# Substitutions in a nanobody designed against peptide deformylase

The target was bacterial peptide deformylase.

Target sequence: MYLIHRPSERYPQAPEMDPTLMINPSFEPLSETQEKDWEGCLSIPGIRAKVPRYTQIKVSYTDTLGKLVEQTLDGFVARVFQHEYDHLDGLVYLDRVENNRDIISEQEFAKE

Starting nanobody, numbered sequentially along the chain: EVQLVESGGGLVQAGGSLRLSCVASGITIGGDYMAWYRQPPGNERDWVATIERKSTDYADSVKGRFTVSRDNAKNTLYLQMNSLEPEDTATYYCWDYMYEIWGQGTLVTVSS

Co-folded model of the target and the binder:
């Protein structure tokens, strides 16, 4: 599984270059707080949906050198991790939509 | 068929300006978290700028000289680069954080 972290206002120097290959990834939420925000997937063209995700998670994985890594992810990066993690279980973001009203077309999303 | 295509790179003298374009096809980029990265010759890819709706952020080395913007009608991300320096020489890439896709890159060479 690959993940690229974007810089935040707090940590603008954070590396955003290479995808991080995560071997045997796992995570646990650090709080019960969830937020809905827009997601999309290349395998499901033409639509977007608001999906609830945990806002803060602790991730664990093995890197390409065989070293165990643990780190905290929050915000959008935490959302992307949970989105990609679900693919390992055969789930897509539409499996987590709470309400049909949270689904829109790409054309409607473009008006946002 | 989903792709990001960068253009507008070239050779420019120090102090000059260029505008890079990143045209998306197969997806709608309006509202997405997107970024510009650059890879100087022989170096790793570095973060340059991020845009989220109307919020933008920049690497310290380009603040005040570079401006990221988006034209939703043209499905295009822009990077306006002013006051170019030889250190800005790199291949410039656009990135969509949600879909996790790169463009092919466009080379910018700044001569003294």
């Amino acid at each position: 599984m690959y993940l690229i972290h974007r810089p935040s206002e707090r940590y603008p120097q954070a590396p955003e270059m290479d995808p991080t290959l995560m071997i045997n990834p796992s995570f646990e939420p650090l709080s019960e707080t969830q937020e809905k925000d827009w997601e999309g997937c290349l395998s499901i063209p033409g639509i977007r949906a608001k999906v609830p995700r945990y806002t803060q998670i602790k991730v664990s994985y093995t890197d390409t050198l065989g070293k165990l890594v643990e780190q905290t992810l929050d915000g959008f990066v935490a959302r992307v991790f949970q989105h990609e993690y679900d693919h390992l279980d055969g789930l897509v973001y539409l499996d987590r939509v709470e309400n049909n009203r949270d689904i829109i077309s790409e054309q409607e999303f473009a008006k946002e | 068929e989903v792709q990001l295509v960068e253009s507008g790179g070239g050779l420019v003298q120090a102090g000059g300006s260029l505008r890079l374009s990143c045209v998306a096809s197969g997806i709608t980029i309006g509202g997405d978290y997107m970024a510009w990265y650059r890879q100087p010759p022989g170096n790793e890819r570095d973060w340059v700028a991020t845009i989220e709706r109307k919020s933008t952020d920049y690497a310290d080395s380009v603040k005040g000289r570079f401006t990221v913007s988006r034209d939703n009608a043209k499905n295009t991300l822009y990077l306006q680069m002013n006051s170019l320096e030889p250190e800005d020489t790199a291949t410039y890439y656009c990135w969509d954080y949600m879909y996790e896709i790169w463009g092919q890159g466009t080379l910018v060479t700044v001569s003294s």

All structures and binding changes described here were predicted by computation, and none was measured.

## Y to K at position 97

In the starting design, which served as the first baseline, CDR3 residue Y97 rested against F76 on a target helix. The variant replaced it with lysine and was predicted to bind less avidly than the baseline.

No reliable pose emerged, so the lysine's contacts were unknown. A flexible, charged chain was probably a poor substitute for an aromatic ring beside phenylalanine. Y97 was kept.

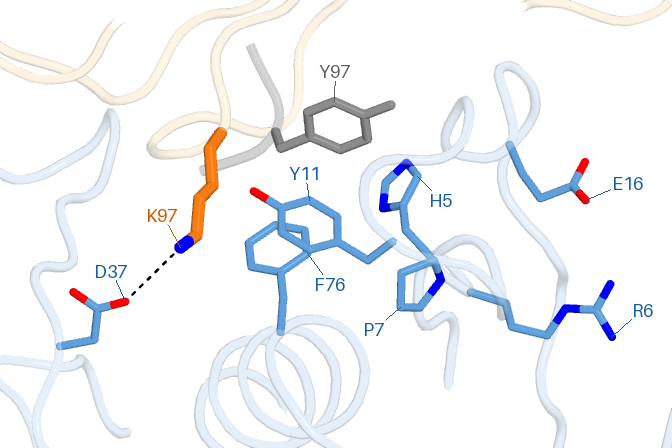
Y to K at position 97 near target H5, R6 and F76, with the old side chain gray, the new one orange and target residues blue. These views use one predicted model apiece and draw its polar contacts as dashes; the discussion ignores those that don't recur across predictions.

## D to W at position 32

D32, in CDR1, formed a salt bridge with R48 on a target strand. Putting tryptophan there made the modelled binder less sticky toward the target.

This complex could not be placed with confidence either. Tryptophan has no charge to pair with arginine and is much bulkier than aspartate, and either difference could have been responsible. The aspartate stayed.

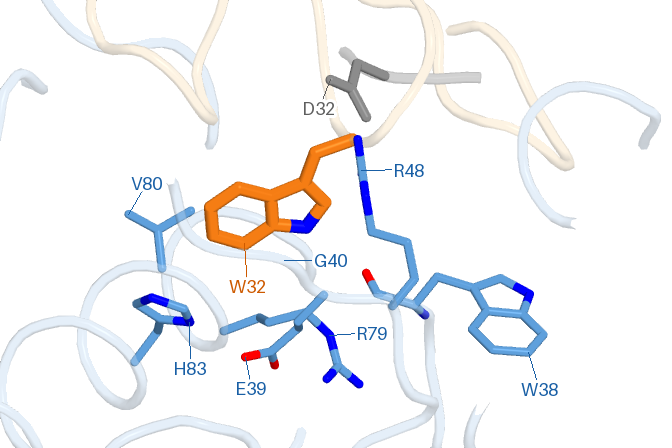
D to W at position 32, with target residues including W38, E39, R48 and R79.

## Y to W at position 33

The next CDR1 residue, Y33, also lay against target F76. With tryptophan in its place, the binder was expected to bind about as well as before.

The indole kept the F76 contact and also reached target R6. The site apparently had room for a larger ring but did not reward it, and the baseline was unchanged.

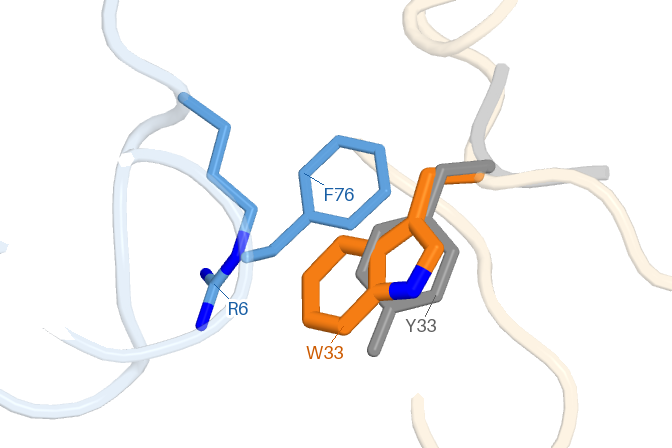
Y to W at position 33, with target R6 and F76.

## E to H at position 100

E100, in CDR3, sat against target E84, bringing two negative charges close together. The prediction for histidine here was essentially no change in binding.

H100 still touched E84, and it both packed against and hydrogen-bonded to target H5. Removing a like-charge pair and adding a hydrogen bond might have been expected to help, and the contacts did not explain why it failed to. E100 remained.

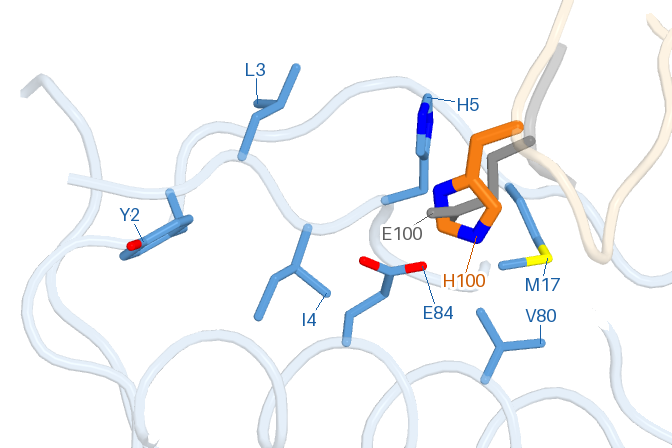
E to H at position 100, with target residues including H5 and E84.

## Y to S at position 99

CDR3 residue Y99 covered the target's G40, C41 and L42 loop, lay against R48, and made hydrogen bonds to target R48 and E106. The serine variant was computed to bind less avidly than the baseline.

It gave no dependable pose. Serine retains a hydroxyl but little of tyrosine's reach or nonpolar surface, so it probably left the loop uncovered. The substitution was dropped.

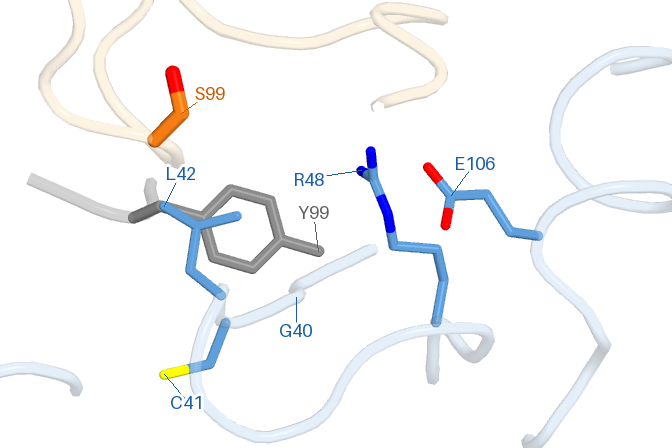
Y to S at position 99, with target G40, C41, L42, R48 and E106.

## I to E at position 27

I27, in CDR1, had no consistent contact with the target. Changing it to glutamate lowered the binder's predicted stickiness.

The pose was uncertain, and there was no lost contact to blame. Hydrophobic residues at this position often support CDR1 from within, so a charge may have unsettled the loop. Isoleucine was retained.

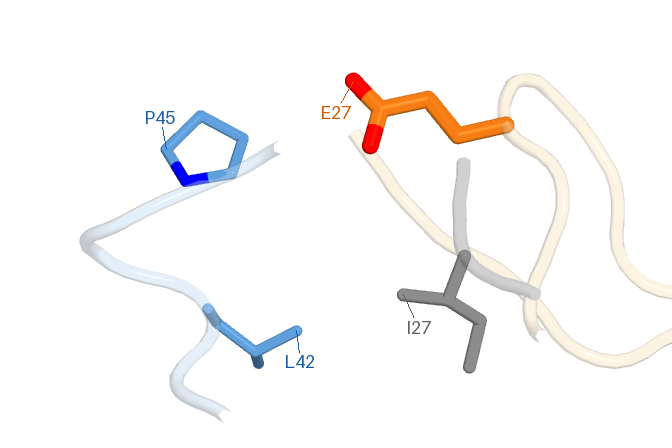
I to E at position 27, laid onto the earlier design's pose, with target L42 and P45.

## T to Y at position 28 and Y to M at position 99

This variant changed two loops at once. In CDR1, T28 touched target A110 and made a backbone hydrogen bond to R48, while Y99 in CDR3 held its contacts with target G40, C41, L42, R48 and E106. With tyrosine at 28 and methionine at 99, the binder was expected to bind far better, and it became the baseline.

The pose shifted. Y28 made backbone hydrogen bonds to target R48 and E106 and packed against the helix at F109 and A110. M99 lost the tyrosine's hydrogen bonds but still covered G40, C41, L42 and R48. Three more contacts appeared: binder Y97 with target H5, binder M98 with target R79, and binder I101 with target L42.

Taken with the serine result, this suggested that position 99 needed nonpolar bulk more than a hydroxyl. Neither substitution was tried alone, however, so the gain belonged to the pair.

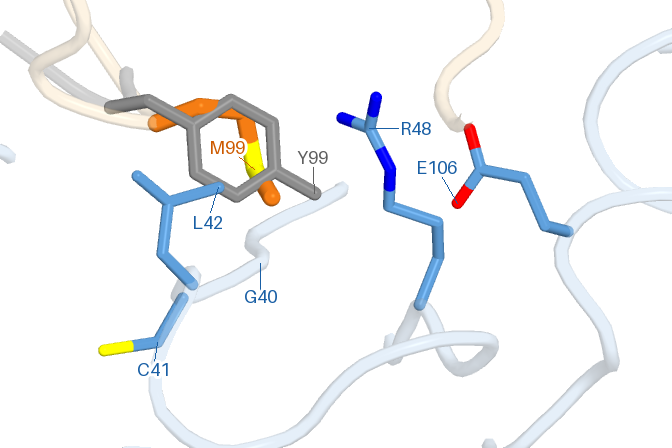
Y to M at position 99, with target G40, C41, L42, R48 and E106.

## G to H at position 31

G31, in CDR1, only grazed target F109. The prediction for histidine was enhanced binding, and this variant became the baseline.

H31 packed against target F109 and E112 and hydrogen-bonded to the backbone of both, although binder Y97 lost a contact with target R6. The imidazole probably filled space that glycine had left empty. It suited the end of a helix, where backbone carbonyls often lack partners.

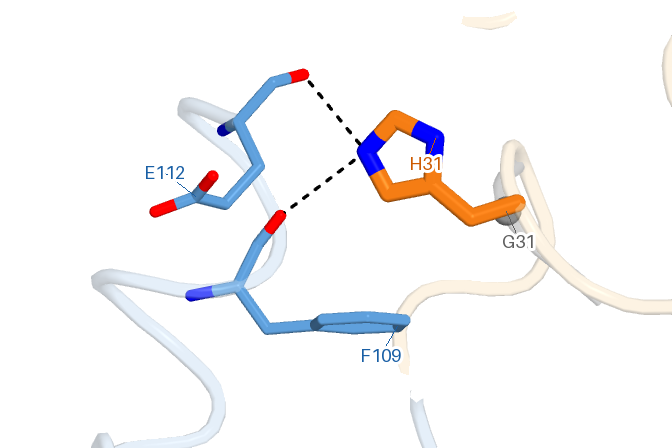
G to H at position 31, with target F109 and E112.

## D to Q at position 32

D32 still formed its salt bridge with target R48 when it was replaced by glutamine. This variant was predicted to bind less avidly than the baseline.

Q32 reached R48, but only through a neutral hydrogen bond. Nearby, binder I27 lost a contact with target E106, H31 lost its hydrogen bond to the target F109 backbone, and M99 came away from R48. As tryptophan had also fared worse, the short, charged aspartate seemed to help hold this region in register. It was kept.

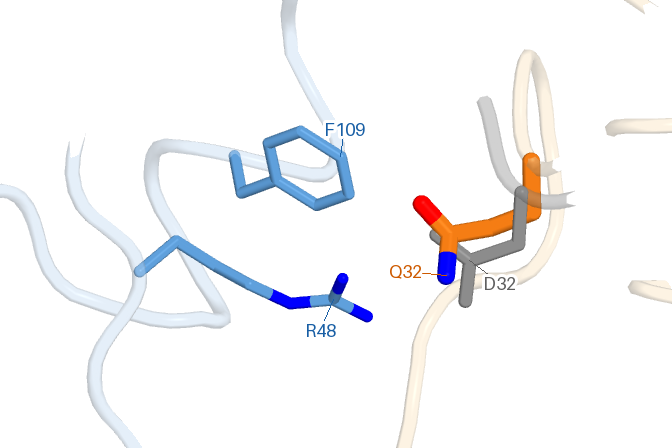
D to Q at position 32, with target R48 and F109.

## Y to H at position 58

Y58, in CDR2, made no lasting contact with the target. Histidine left the modelled binder about as sticky as before.

H58 did not engage the target either, which probably accounted for the indifference. Elsewhere, binder E52 gained a salt bridge with target R6, and binder Y97 touched the same arginine, without evident benefit. The baseline stood.

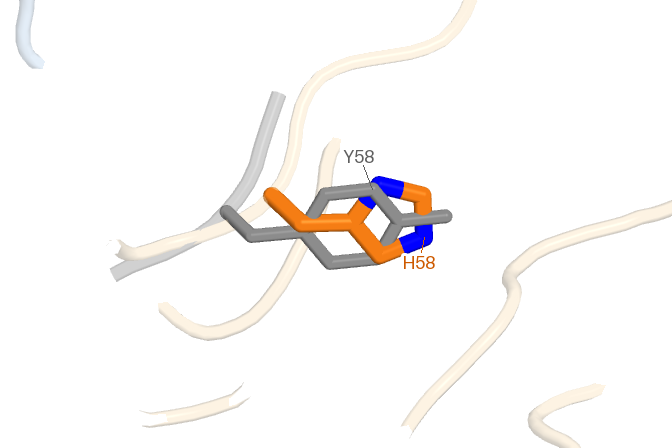
Y to H at position 58, with no target residue close enough to be drawn.

## Y to D at position 33

Y33, still resting on target F76, was changed to aspartate. The resulting binder was expected to bind the target worse.

D33 continued to touch F76, so the difference presumably lay in the nature of the contact. A small carboxylate offers a phenyl ring little surface and is costly to remove from water, whereas tyrosine and tryptophan each presented a ring. The substitution was not carried forward.

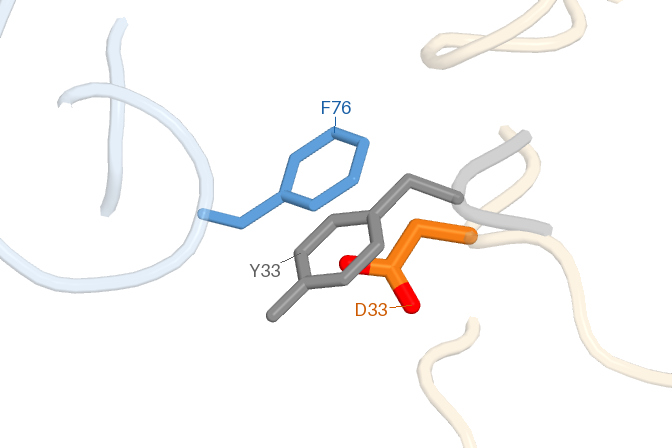
Y to D at position 33, with target F76.

## G to V at position 26

G26, at the start of CDR1, just brushed target E106. The prediction for valine was a large reduction in binding.

No trustworthy pose was obtained, and so faint a contact could hardly explain the loss. Glycine can adopt backbone angles that a β-branched residue resists, so valine may have distorted the loop or crowded the target helix. G26 stayed.

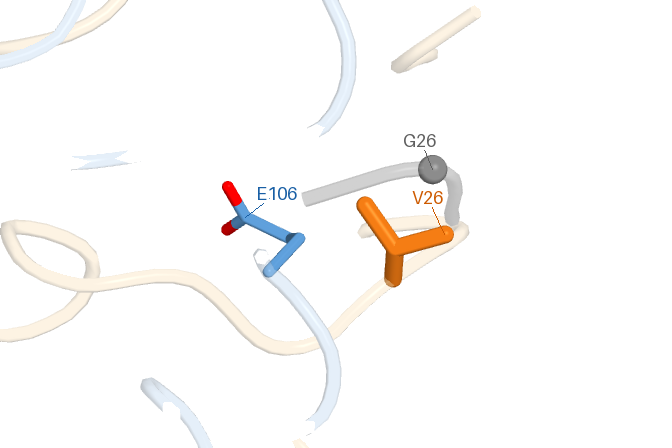
G to V at position 26, laid onto the earlier design's pose, with target E106.

## Y to F at position 97

In this baseline, Y97 touched target I4, H5 and F76. The phenylalanine variant, lacking only the hydroxyl, was computed to bind much as the baseline did.

F97 kept F76 and lost I4 and H5. Together with the lysine result, this pointed to the ring against F76 as the useful feature, with the other two contacts dispensable. Tyrosine was retained.

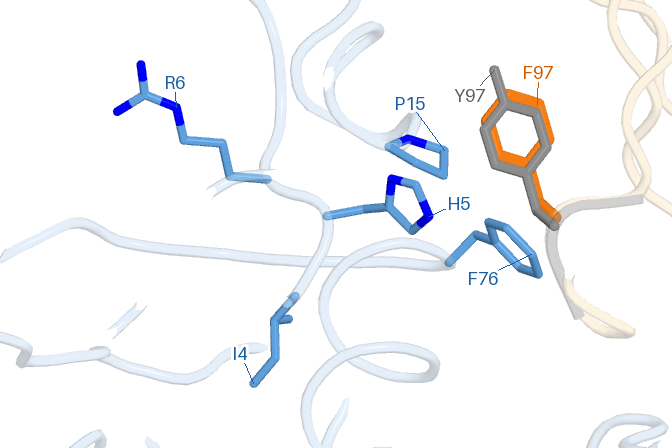
Y to F at position 97, with target I4, H5, R6, P15 and F76.

## D to Q at position 32 and D to P at position 57

Here glutamine replaced D32, the partner of target R48, and proline replaced CDR2 residue D57, which hydrogen-bonded to target S8. The pair made the modelled binder less sticky.

Q32 again offered R48 a hydrogen bond in place of the salt bridge, and P57 exchanged the S8 bond for packing on target P15. Binder H31 lost its bond to the target F109 backbone, and binder M98 left target G40. The glutamine had been unfavorable alone and could have accounted for the result. The proline did not rescue it, though its own effect was unresolved. Neither was kept.

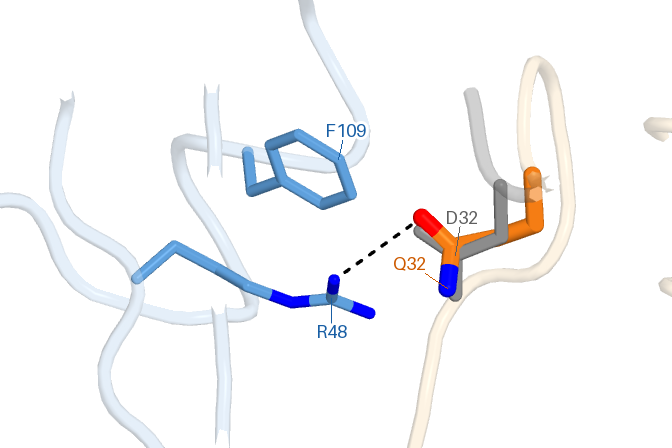
D to Q at position 32, with target R48 and F109.

## R to H at position 53

R53, in CDR2, formed a salt bridge with D37 on a target strand. With histidine there, the binder was expected to bind about the same.

H53 made no stable contact, while binder Y33 and Y97 both picked up target R6. Either those contacts compensated or the bridge had contributed little, as is common for exposed ion pairs. R53 remained.

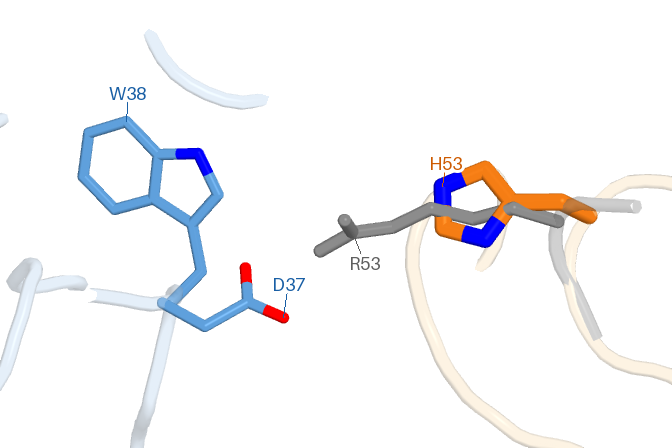
R to H at position 53, with target D37 and W38.

## Y to H at position 33

Y33, against target F76, was replaced by histidine. The prediction was enhanced binding, and the variant became the baseline.

H33 packed on F76 as tyrosine had, so the contacts did not explain the gain. With tryptophan neutral and aspartate unfavorable, one reading was that the site preferred a ring and that a compact one fitted best.

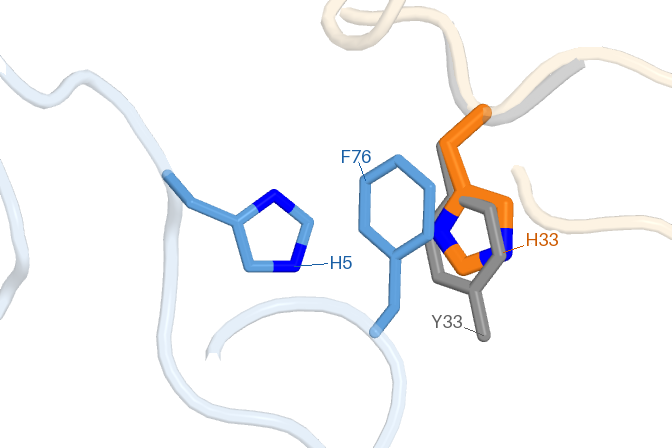
Y to H at position 33, with target H5 and F76.

## The resulting design

The best design carried four substitutions: T to Y at position 28, G to H at position 31, Y to H at position 33 and Y to M at position 99. It was predicted to bind far better than the starting nanobody, with a confidently modelled interface.

Final sequence: EVQLVESGGGLVQAGGSLRLSCVASGIYIGHDHMAWYRQPPGNERDWVATIERKSTDYADSVKGRFTVSRDNAKNTLYLQMNSLEPEDTATYYCWDYMMEIWGQGTLVTVSS

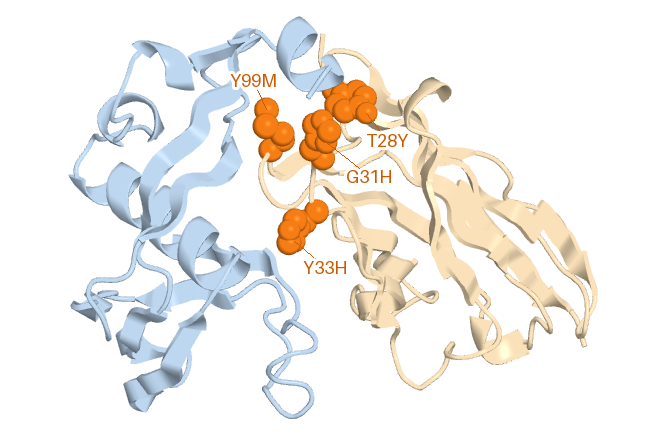
The whole final complex, with the target pale blue, the binder pale orange and side chains that differ from the start as orange spheres.

## What the predictions favored against this target

CDR1 and CDR3 carried most of the modelled interface. Target R48 favored a negative partner, aspartate at binder position 32. Target F76 favored rings: histidine at 33, and tyrosine or phenylalanine at 97. The target's C-terminal stretch, E106 to E112, favored residues that combined packing with hydrogen bonding, namely histidine at 31 and tyrosine at 28. The target's G40 to L42 loop favored a sizeable, largely nonpolar side chain at 99, although methionine there was assessed only alongside Y28. Binder V2, M98 and I101 added packing around that loop but were never varied.

The predictions argued against removing the charge at binder position 32, placing charges against F76, shrinking 99 to serine, or disturbing G26 and I27, which probably shaped CDR1. Histidine at 53, 58 or 100 made little difference, and extra contacts with target R6 brought no predicted advantage.